The starting design is an 85-residue minibinder that lays two helices against its target, a TfoX/Sxy family protein from Actinomycetes (the sequence shown may be just one domain).

Target: MAYDEVLADRVREQLEPEGVAAKKMFGGITFMLQGNALANVYEEGLMVRVGPDGMDDALARPGARPFVFRGKEQKGWVVLAEEILDDDVLEDWLTWAMEVTAELPPK

Starting design: GEEELSEEELSRIESRLMDQLNELTEEVIKAIKSGENSEEYEELYKMLMDLRFMLLNEPDEDELKFIEKMFKILEKLFDELKKKQ

Predicted starting complex, target first:
Amino acid sequence: MAYDEVLADRVREQLEPEGVAAKKMFGGITFMLQGNALANVYEEGLMVRVGPDGMDDALARPGARPFVFRGKEQKGWVVLAEEILDDDVLEDWLTWAMEVTAELPPK
Amino acid sequence: GEEELSEEELSRIESRLMDQLNELTEEVIKAIKSGENSEEYEELYKMLMDLRFMLLNEPDEDELKFIEKMFKILEKLFDELKKKQ
Repeated sequence: MAYDEVLADRVREQLEPEGVAAKKMFGGITFMLQGNALANVYEEGLMVRVGPDGMDDALARPGARPFVFRGKEQKGWVVLAEEILDDDVLEDWLTWAMEVTAELPPK
Repeated sequence: GEEELSEEELSRIESRLMDQLNELTEEVIKAIKSGENSEEYEELYKMLMDLRFMLLNEPDEDELKFIEKMFKILEKLFDELKKKQ
């Protein structure tokens, strides 16, 4: 159970100026805005929060897949493979995740 | 306050459960890496991840109570698996 440290460093670099904290959790890295998770890097992918209402729009984008765990789709989250994440694509996804997560009450 | 169902109290419960889940998950990951009974420990890991994803998806008060109850069951299961070693 390992995570892509290079991808995690890329995510950290984009999110650090935005006041997002990174916390080692569950065998990976979780990125949190005011105590709410917006992204996770684990094993070989990036999982981002788009919220239940954002799923259709998110899945229409290239390379986005539902996060499926034990045969169950996890609503509100999509998975992105590292190979489709150039810096501009990564920035767009993280901006979306921050906007959705900022709507949640601080913790 | 137990008396008030404030957002602040719910957030504290959520944060505590997240930390507890993480701590137990780290122990389970270590047990998987040791190699013995790893099939049972992998299933326990999956059940802990189910609770994590419920916790990540903005649980209401009833869902938080369910997560807490299930966590205690999984904690007990982990203790039983350790005794078998």

On the binder's first helix, Met18, Leu21, Asn22 and Thr25 gather around the target's loop residue Phe26, while Glu14 forms a salt bridge with the target's Lys107. The second helix runs past the target's Phe67, Phe69 and Arg70, and the loop after it reaches the target's Arg49 and Trp77.

Nothing here was measured at the bench: the structures and all effects on binding are a model's predictions. Each step changes the reference, meaning the best design so far, and is compared with it.

## Arginine at 14

What does Glu14Arg do on the binder's first helix? The variant ranks lower than the starting design. Glu14 lies against the target's Lys107 and pairs with its positive charge. Arginine puts a second positive charge there, plausibly turning attraction into repulsion. The model cannot place this variant with confidence, so its new contacts are unknown.

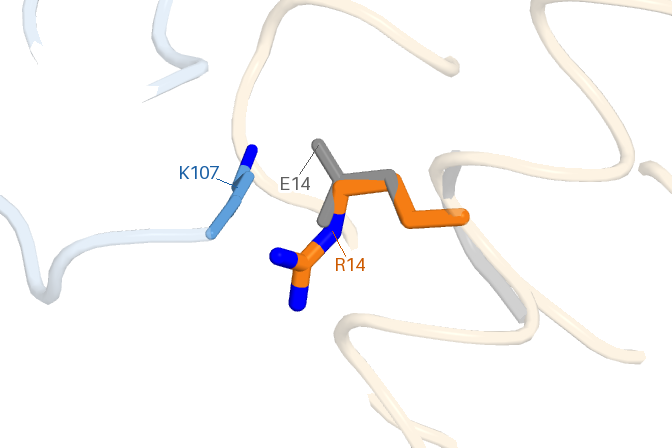
Glu14Arg overlaid on the earlier design's pose near the target's Lys107, with the old side chain in gray, the new one in orange and target residues in blue. In every panel, a dashed line is a polar contact in that particular model; the text counts only contacts that most of the models share.

## Lysine at 7

How does Glu7Lys fare, near the start of the same helix? By the model, it is less likely to bind. The binder's Glu7 only grazes the target's Pro105, and the variant has no reliable pose. Added positive charge near the target's lysine-tipped tail may be unwelcome, but the contacts do not settle the cause.

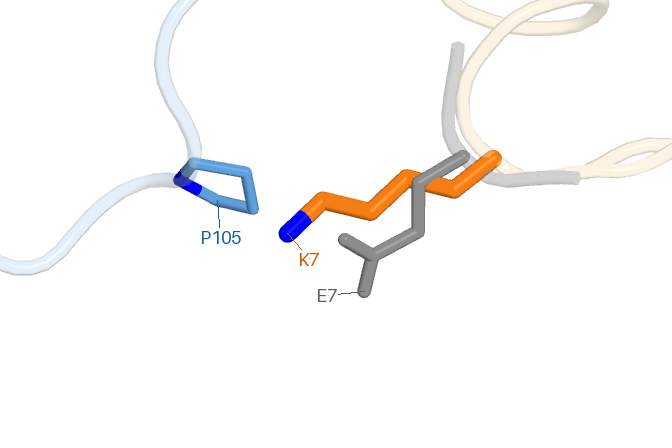
Glu7Lys overlaid on the earlier design's pose, with the target's Pro105.

## Histidine at 56

What happens with Leu56His, at the end of the second helix? It ranks far lower. The binder's Leu56 rests against the target's Trp77 and makes a backbone hydrogen bond with the target's Arg49. With histidine, no dependable binding arrangement emerges. A flat, polar ring probably suits this spot poorly compared with a branched hydrocarbon.

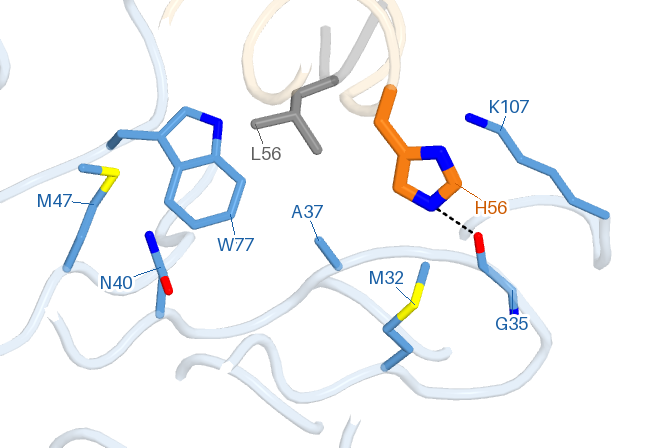
Leu56His among target residues including Ala37, Asn40, Met47 and Trp77.

## Arginine at 14, aspartate at 57

What comes of combining Glu14Arg + Asn57Asp? The pair is inferior by the score. In the reference, the binder's Glu14 pairs with the target's Lys107, and Asn57, in the loop after the second helix, hydrogen bonds to the target's Trp77. The variant's placement is too uncertain to show what replaces either contact. Glu14Arg already loses ground alone, so we cannot tell whether the aspartate does harm, only that it brings no rescue.

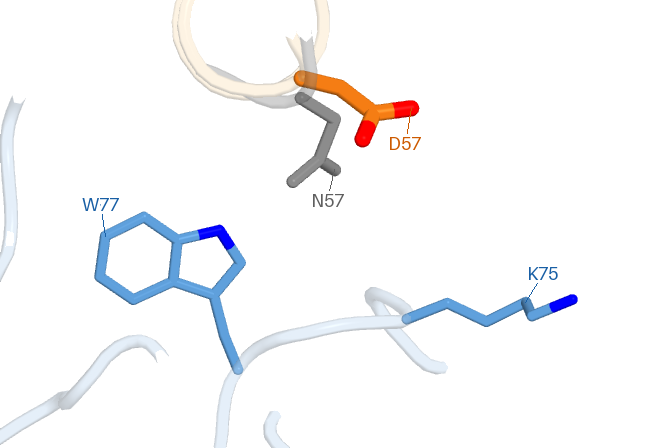
Asn57Asp overlaid on the earlier design's pose, with the target's Lys75 and Trp77.

## Lysine at 14

Does Glu14Lys behave differently from the arginine version? It too is predicted to bind more weakly than the reference, and its pose is again unresolved. Lysine and arginine differ in shape, but neither can keep the salt bridge to the target's Lys107. The shared result suggests that the negative charge on the binder's Glu14 matters.

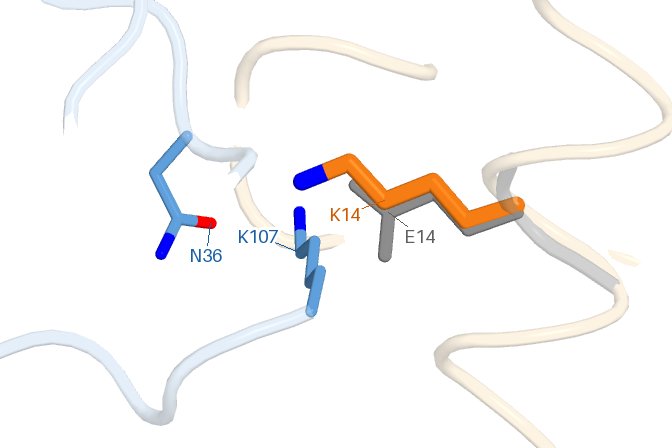
Glu14Lys overlaid on the earlier design's pose, with the target's Asn36 and Lys107.

## Phenylalanine at 46

What is the effect of Lys46Phe, midway along the second helix? The design ranks lower. The binder's Lys46 lies alongside the target's Arg70, which also forms salt bridges with the binder's Glu43 and Asp50. A rigid ring may fit this charged cluster less well than a flexible lysine, though without a trustworthy pose that remains a guess.

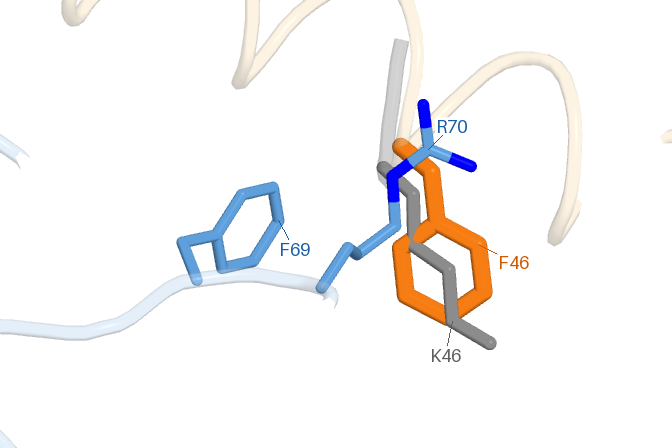
Lys46Phe beside the target's Phe69 and Arg70.

## Valine at 22

How does the first helix take Asn22Val? The model finds this variant less likely to bind and gives it no firm position on the target. The binder's Asn22 touches the target's Met25 and Phe26 and hydrogen bonds to the Phe26 backbone. Valine has no polar group to make that bond, and it is less comfortable in helices than most hydrophobic residues. Either could contribute.

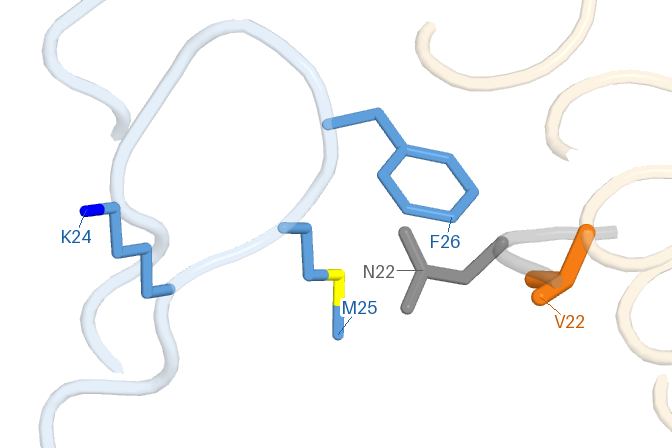
Asn22Val next to the target's Lys24, Met25 and Phe26.

## Phenylalanine at 52

What follows from Arg52Phe on the second helix? It ranks far higher and becomes the new reference. The binder's Arg52 touches the target's Phe26 and hydrogen bonds to the target's Thr30 and Asn40. Phenylalanine gives up those bonds, keeps the contact with Phe26 and adds the target's Met25 and Tyr42. The binder's Met49 now reaches Tyr42 as well.

The likely explanation is that this site is mostly hydrophobic. Burying an arginine means stripping water from a charge, a cost its hydrogen bonds may not repay. An aromatic ring can fill the space without that penalty.

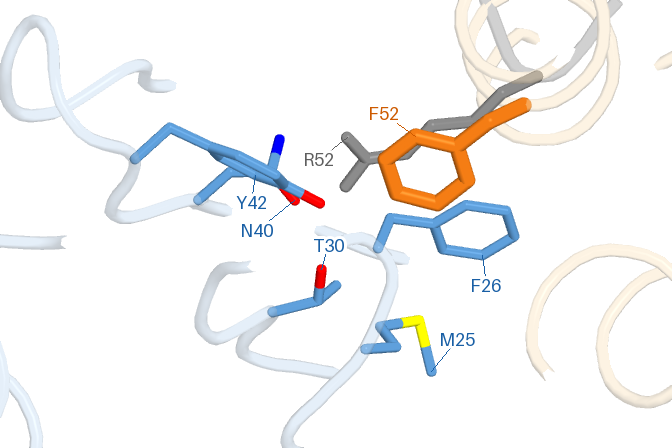
Arg52Phe with the target's Met25, Phe26, Thr30, Asn40 and Tyr42.

## Proline at 38

Does Ser38Pro, at the start of the second helix, make a difference? It ranks about level, so the reference keeps its serine. Neither residue has a lasting contact with the target. Proline disrupts the middle of a helix but is often tolerated in the first turn, which may be why so little changes.

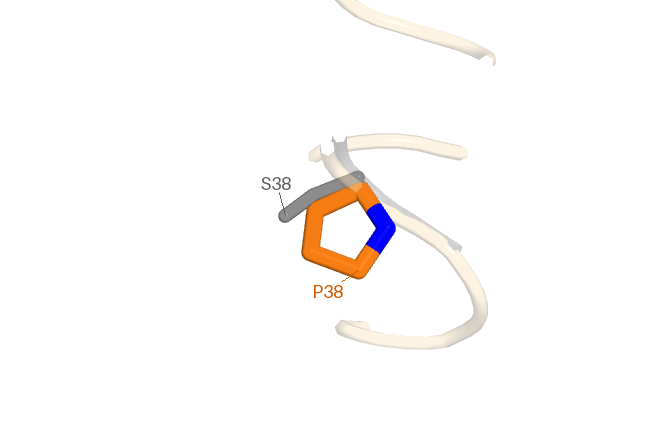
Ser38Pro, with no target residue near enough to be drawn.

## Leucine at 52

What if the new ring is exchanged through Phe52Leu? The result is inferior by the score. The binder's Phe52 touches the target's Met25, Phe26 and Tyr42, whereas leucine reaches only Phe26. The surroundings shift too: the binder's Met18, Leu21 and Asn22 lose contact with Phe26, while its Phe53 and Leu56 gain it. Being hydrophobic seems insufficient here. The ring's size and flat shape probably help hold the target's loop against the first helix.

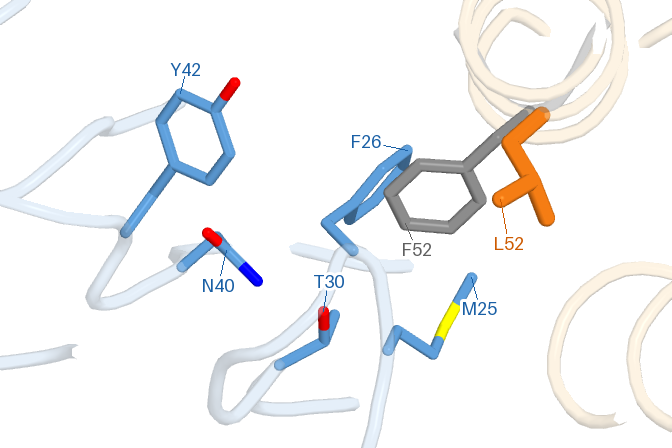
Phe52Leu with the target's Met25, Phe26, Thr30, Asn40 and Tyr42.

## Glutamine at 53

How does Phe53Gln fare, one position along? It is predicted to bind far more weakly. The binder's Phe53 sits against the target's Phe67, Phe69 and Gln74, and glutamine retains only Phe67. Across the interface, the binder's Asn22 also loses touch with the target's Met25. A polar amide is presumably a poor partner for this aromatic patch, and it covers less of it.

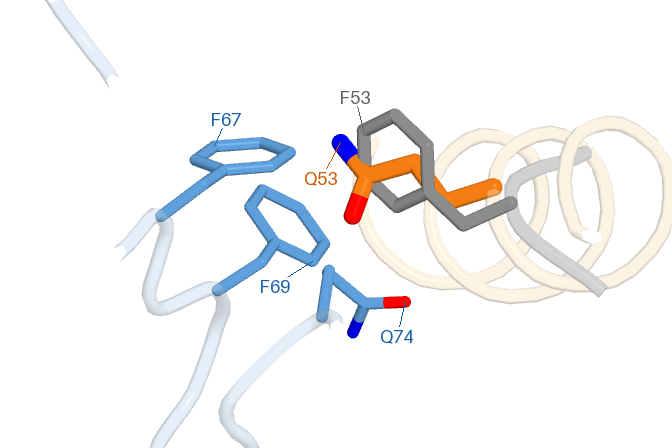
Phe53Gln facing the target's Phe67, Phe69 and Gln74.

## Methionine at 53

And what about Phe53Met? This variant ranks lower than the reference, though the drop is smaller than with glutamine. Methionine keeps the contacts with the target's Phe67 and Gln74 but misses Phe69. Together, these changes suggest that a hydrophobic side chain recovers part of what the binder's Phe53 offers, while a ring is better at spanning both target phenylalanines.

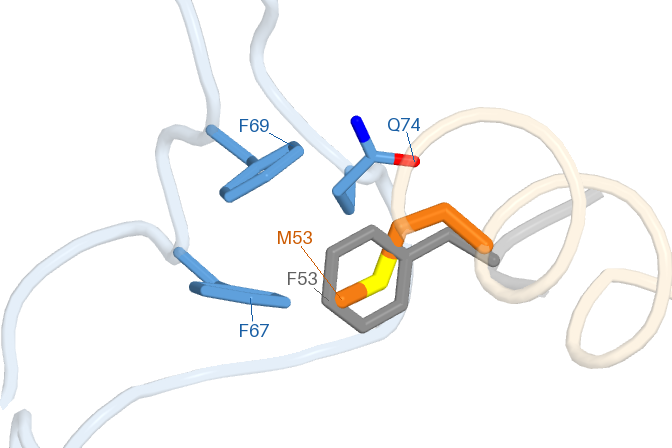
Phe53Met facing the target's Phe67, Phe69 and Gln74.

## Valine at 11

What does Ser11Val do on the first helix? By the model, the design is more likely to bind, and it takes over as the reference. In the preceding reference, the binder's Ser11 hardly reaches the target's Lys107; valine settles against it. A lysine has a long hydrocarbon stem beneath its charge, which may explain why a small hydrophobic neighbor suits it. The gain comes even though the binder's Glu58 loses its salt bridge to Lys107.

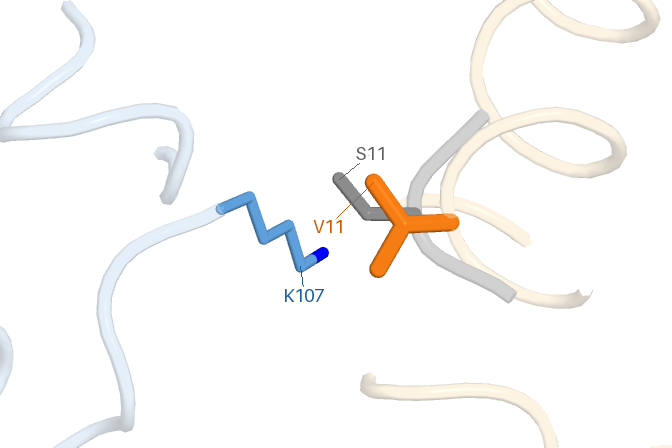
Ser11Val beside the target's Lys107.

## Glutamine at 14

How does Glu14Gln, which removes the charge but keeps the size, compare? It ranks lower. Glutamine still touches the target's Lys107 but cannot form the salt bridge. The binder's Glu58 resumes its pairing with that lysine, and its Leu56 trades contact with the target's Ala37 for Trp77, yet the design does not recover. With arginine, lysine and glutamine all falling behind, the simplest reading is that position 14 needs its negative charge.

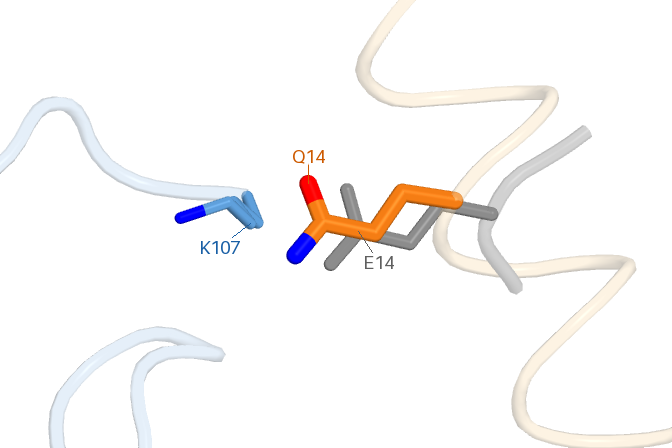
Glu14Gln beside the target's Lys107.

## Valine at 21

What is the result of Leu21Val on the first helix? The shorter side chain is inferior by the score. Valine touches the target's Phe26 just as leucine does, and the losses appear elsewhere: the binder's Phe52 parts from the target's Tyr42, and its Leu56 from the target's Ala37. Leu21 may therefore help position the second helix, in addition to meeting the target directly.

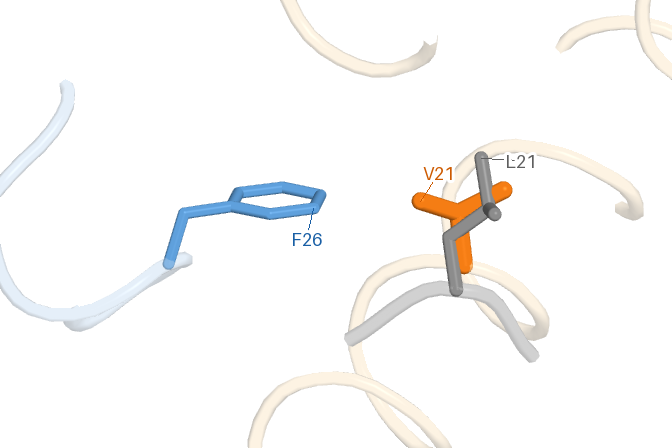
Leu21Val next to the target's Phe26.

## Tyrosine at 7, isoleucine at 56

How does the binder respond to Glu7Tyr + Leu56Ile? It is predicted to bind more tightly, and both changes enter the reference. The binder's Glu7 has no consistent target contact, whereas tyrosine lies against the target's Pro105 and hydrogen bonds to the backbone of Pro105 and Pro106. Aromatic rings often sit well on proline, and tyrosine adds a hydroxyl able to bond with exposed backbone.

The binder's Ile56 keeps leucine's contact with the target's Ala37 and its backbone bond to the target's Arg49, and also reaches Trp77. Unlike histidine, it preserves a branched, nonpolar side chain. Next door, the binder's Asn57 gains a hydrogen bond to the backbone of the target's Lys75. Neither change is tested alone, so the credit belongs to the pair.

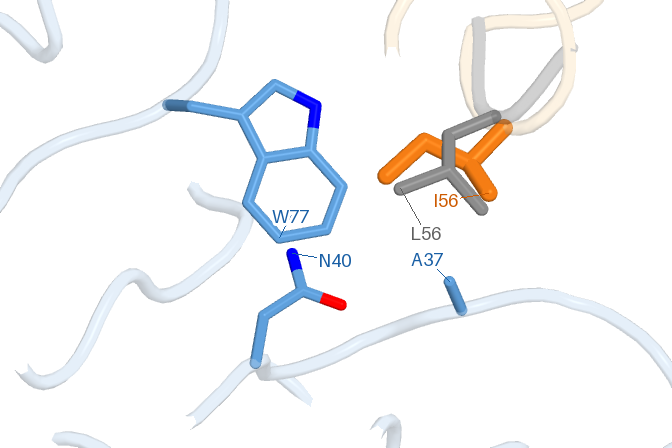
Leu56Ile with the target's Ala37, Asn40 and Trp77.

## What this target wants

The best design overall carries Glu7Tyr + Ser11Val + Arg52Phe + Leu56Ile. It ranks far higher than the starting design, and the model is confident about its interface.

Final design: GEEELSYEELVRIESRLMDQLNELTEEVIKAIKSGENSEEYEELYKMLMDLFFMLINEPDEDELKFIEKMFKILEKLFDELKKKQ

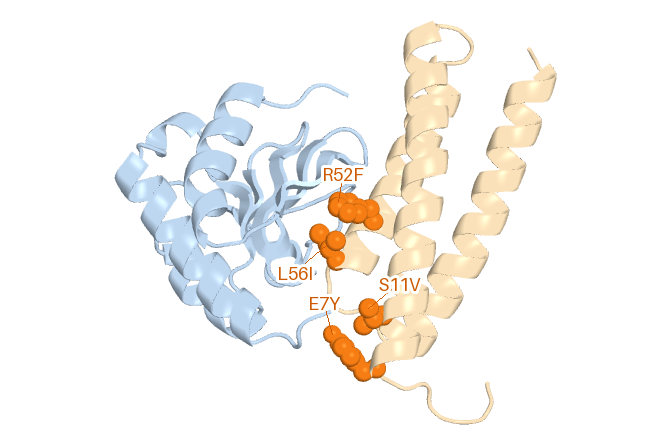
The whole final complex, with the target in pale blue, the binder in pale orange and side chains that differ from the start as orange spheres.

The predictions favor an aromatic center, with the binder's Phe52 against the target's Met25, Phe26 and Tyr42, and its Phe53 against the target's Phe67 and Phe69. Around the target's Phe26, they prefer the binder's full-length Leu21 and the backbone hydrogen bond made by its Asn22. Binder position 56 does well with a branched hydrophobic side chain near the target's Ala37 and Trp77.

At the target's tail, they favor a negative charge at binder position 14 and a small hydrophobic residue at 11, both meeting Lys107. Tyrosine at 7 fits beside the target's prolines, although its support comes only in combination with Ile56.

The model's results argue against charged, polar or smaller replacements for the central rings, histidine at binder position 56, lysine at 7 and any loss of the acid at 14. Added hydrophobicity is no general remedy, since valine at 22 and phenylalanine at 46 both rank lower. It is predicted to help where the target offers a nonpolar surface of matching shape.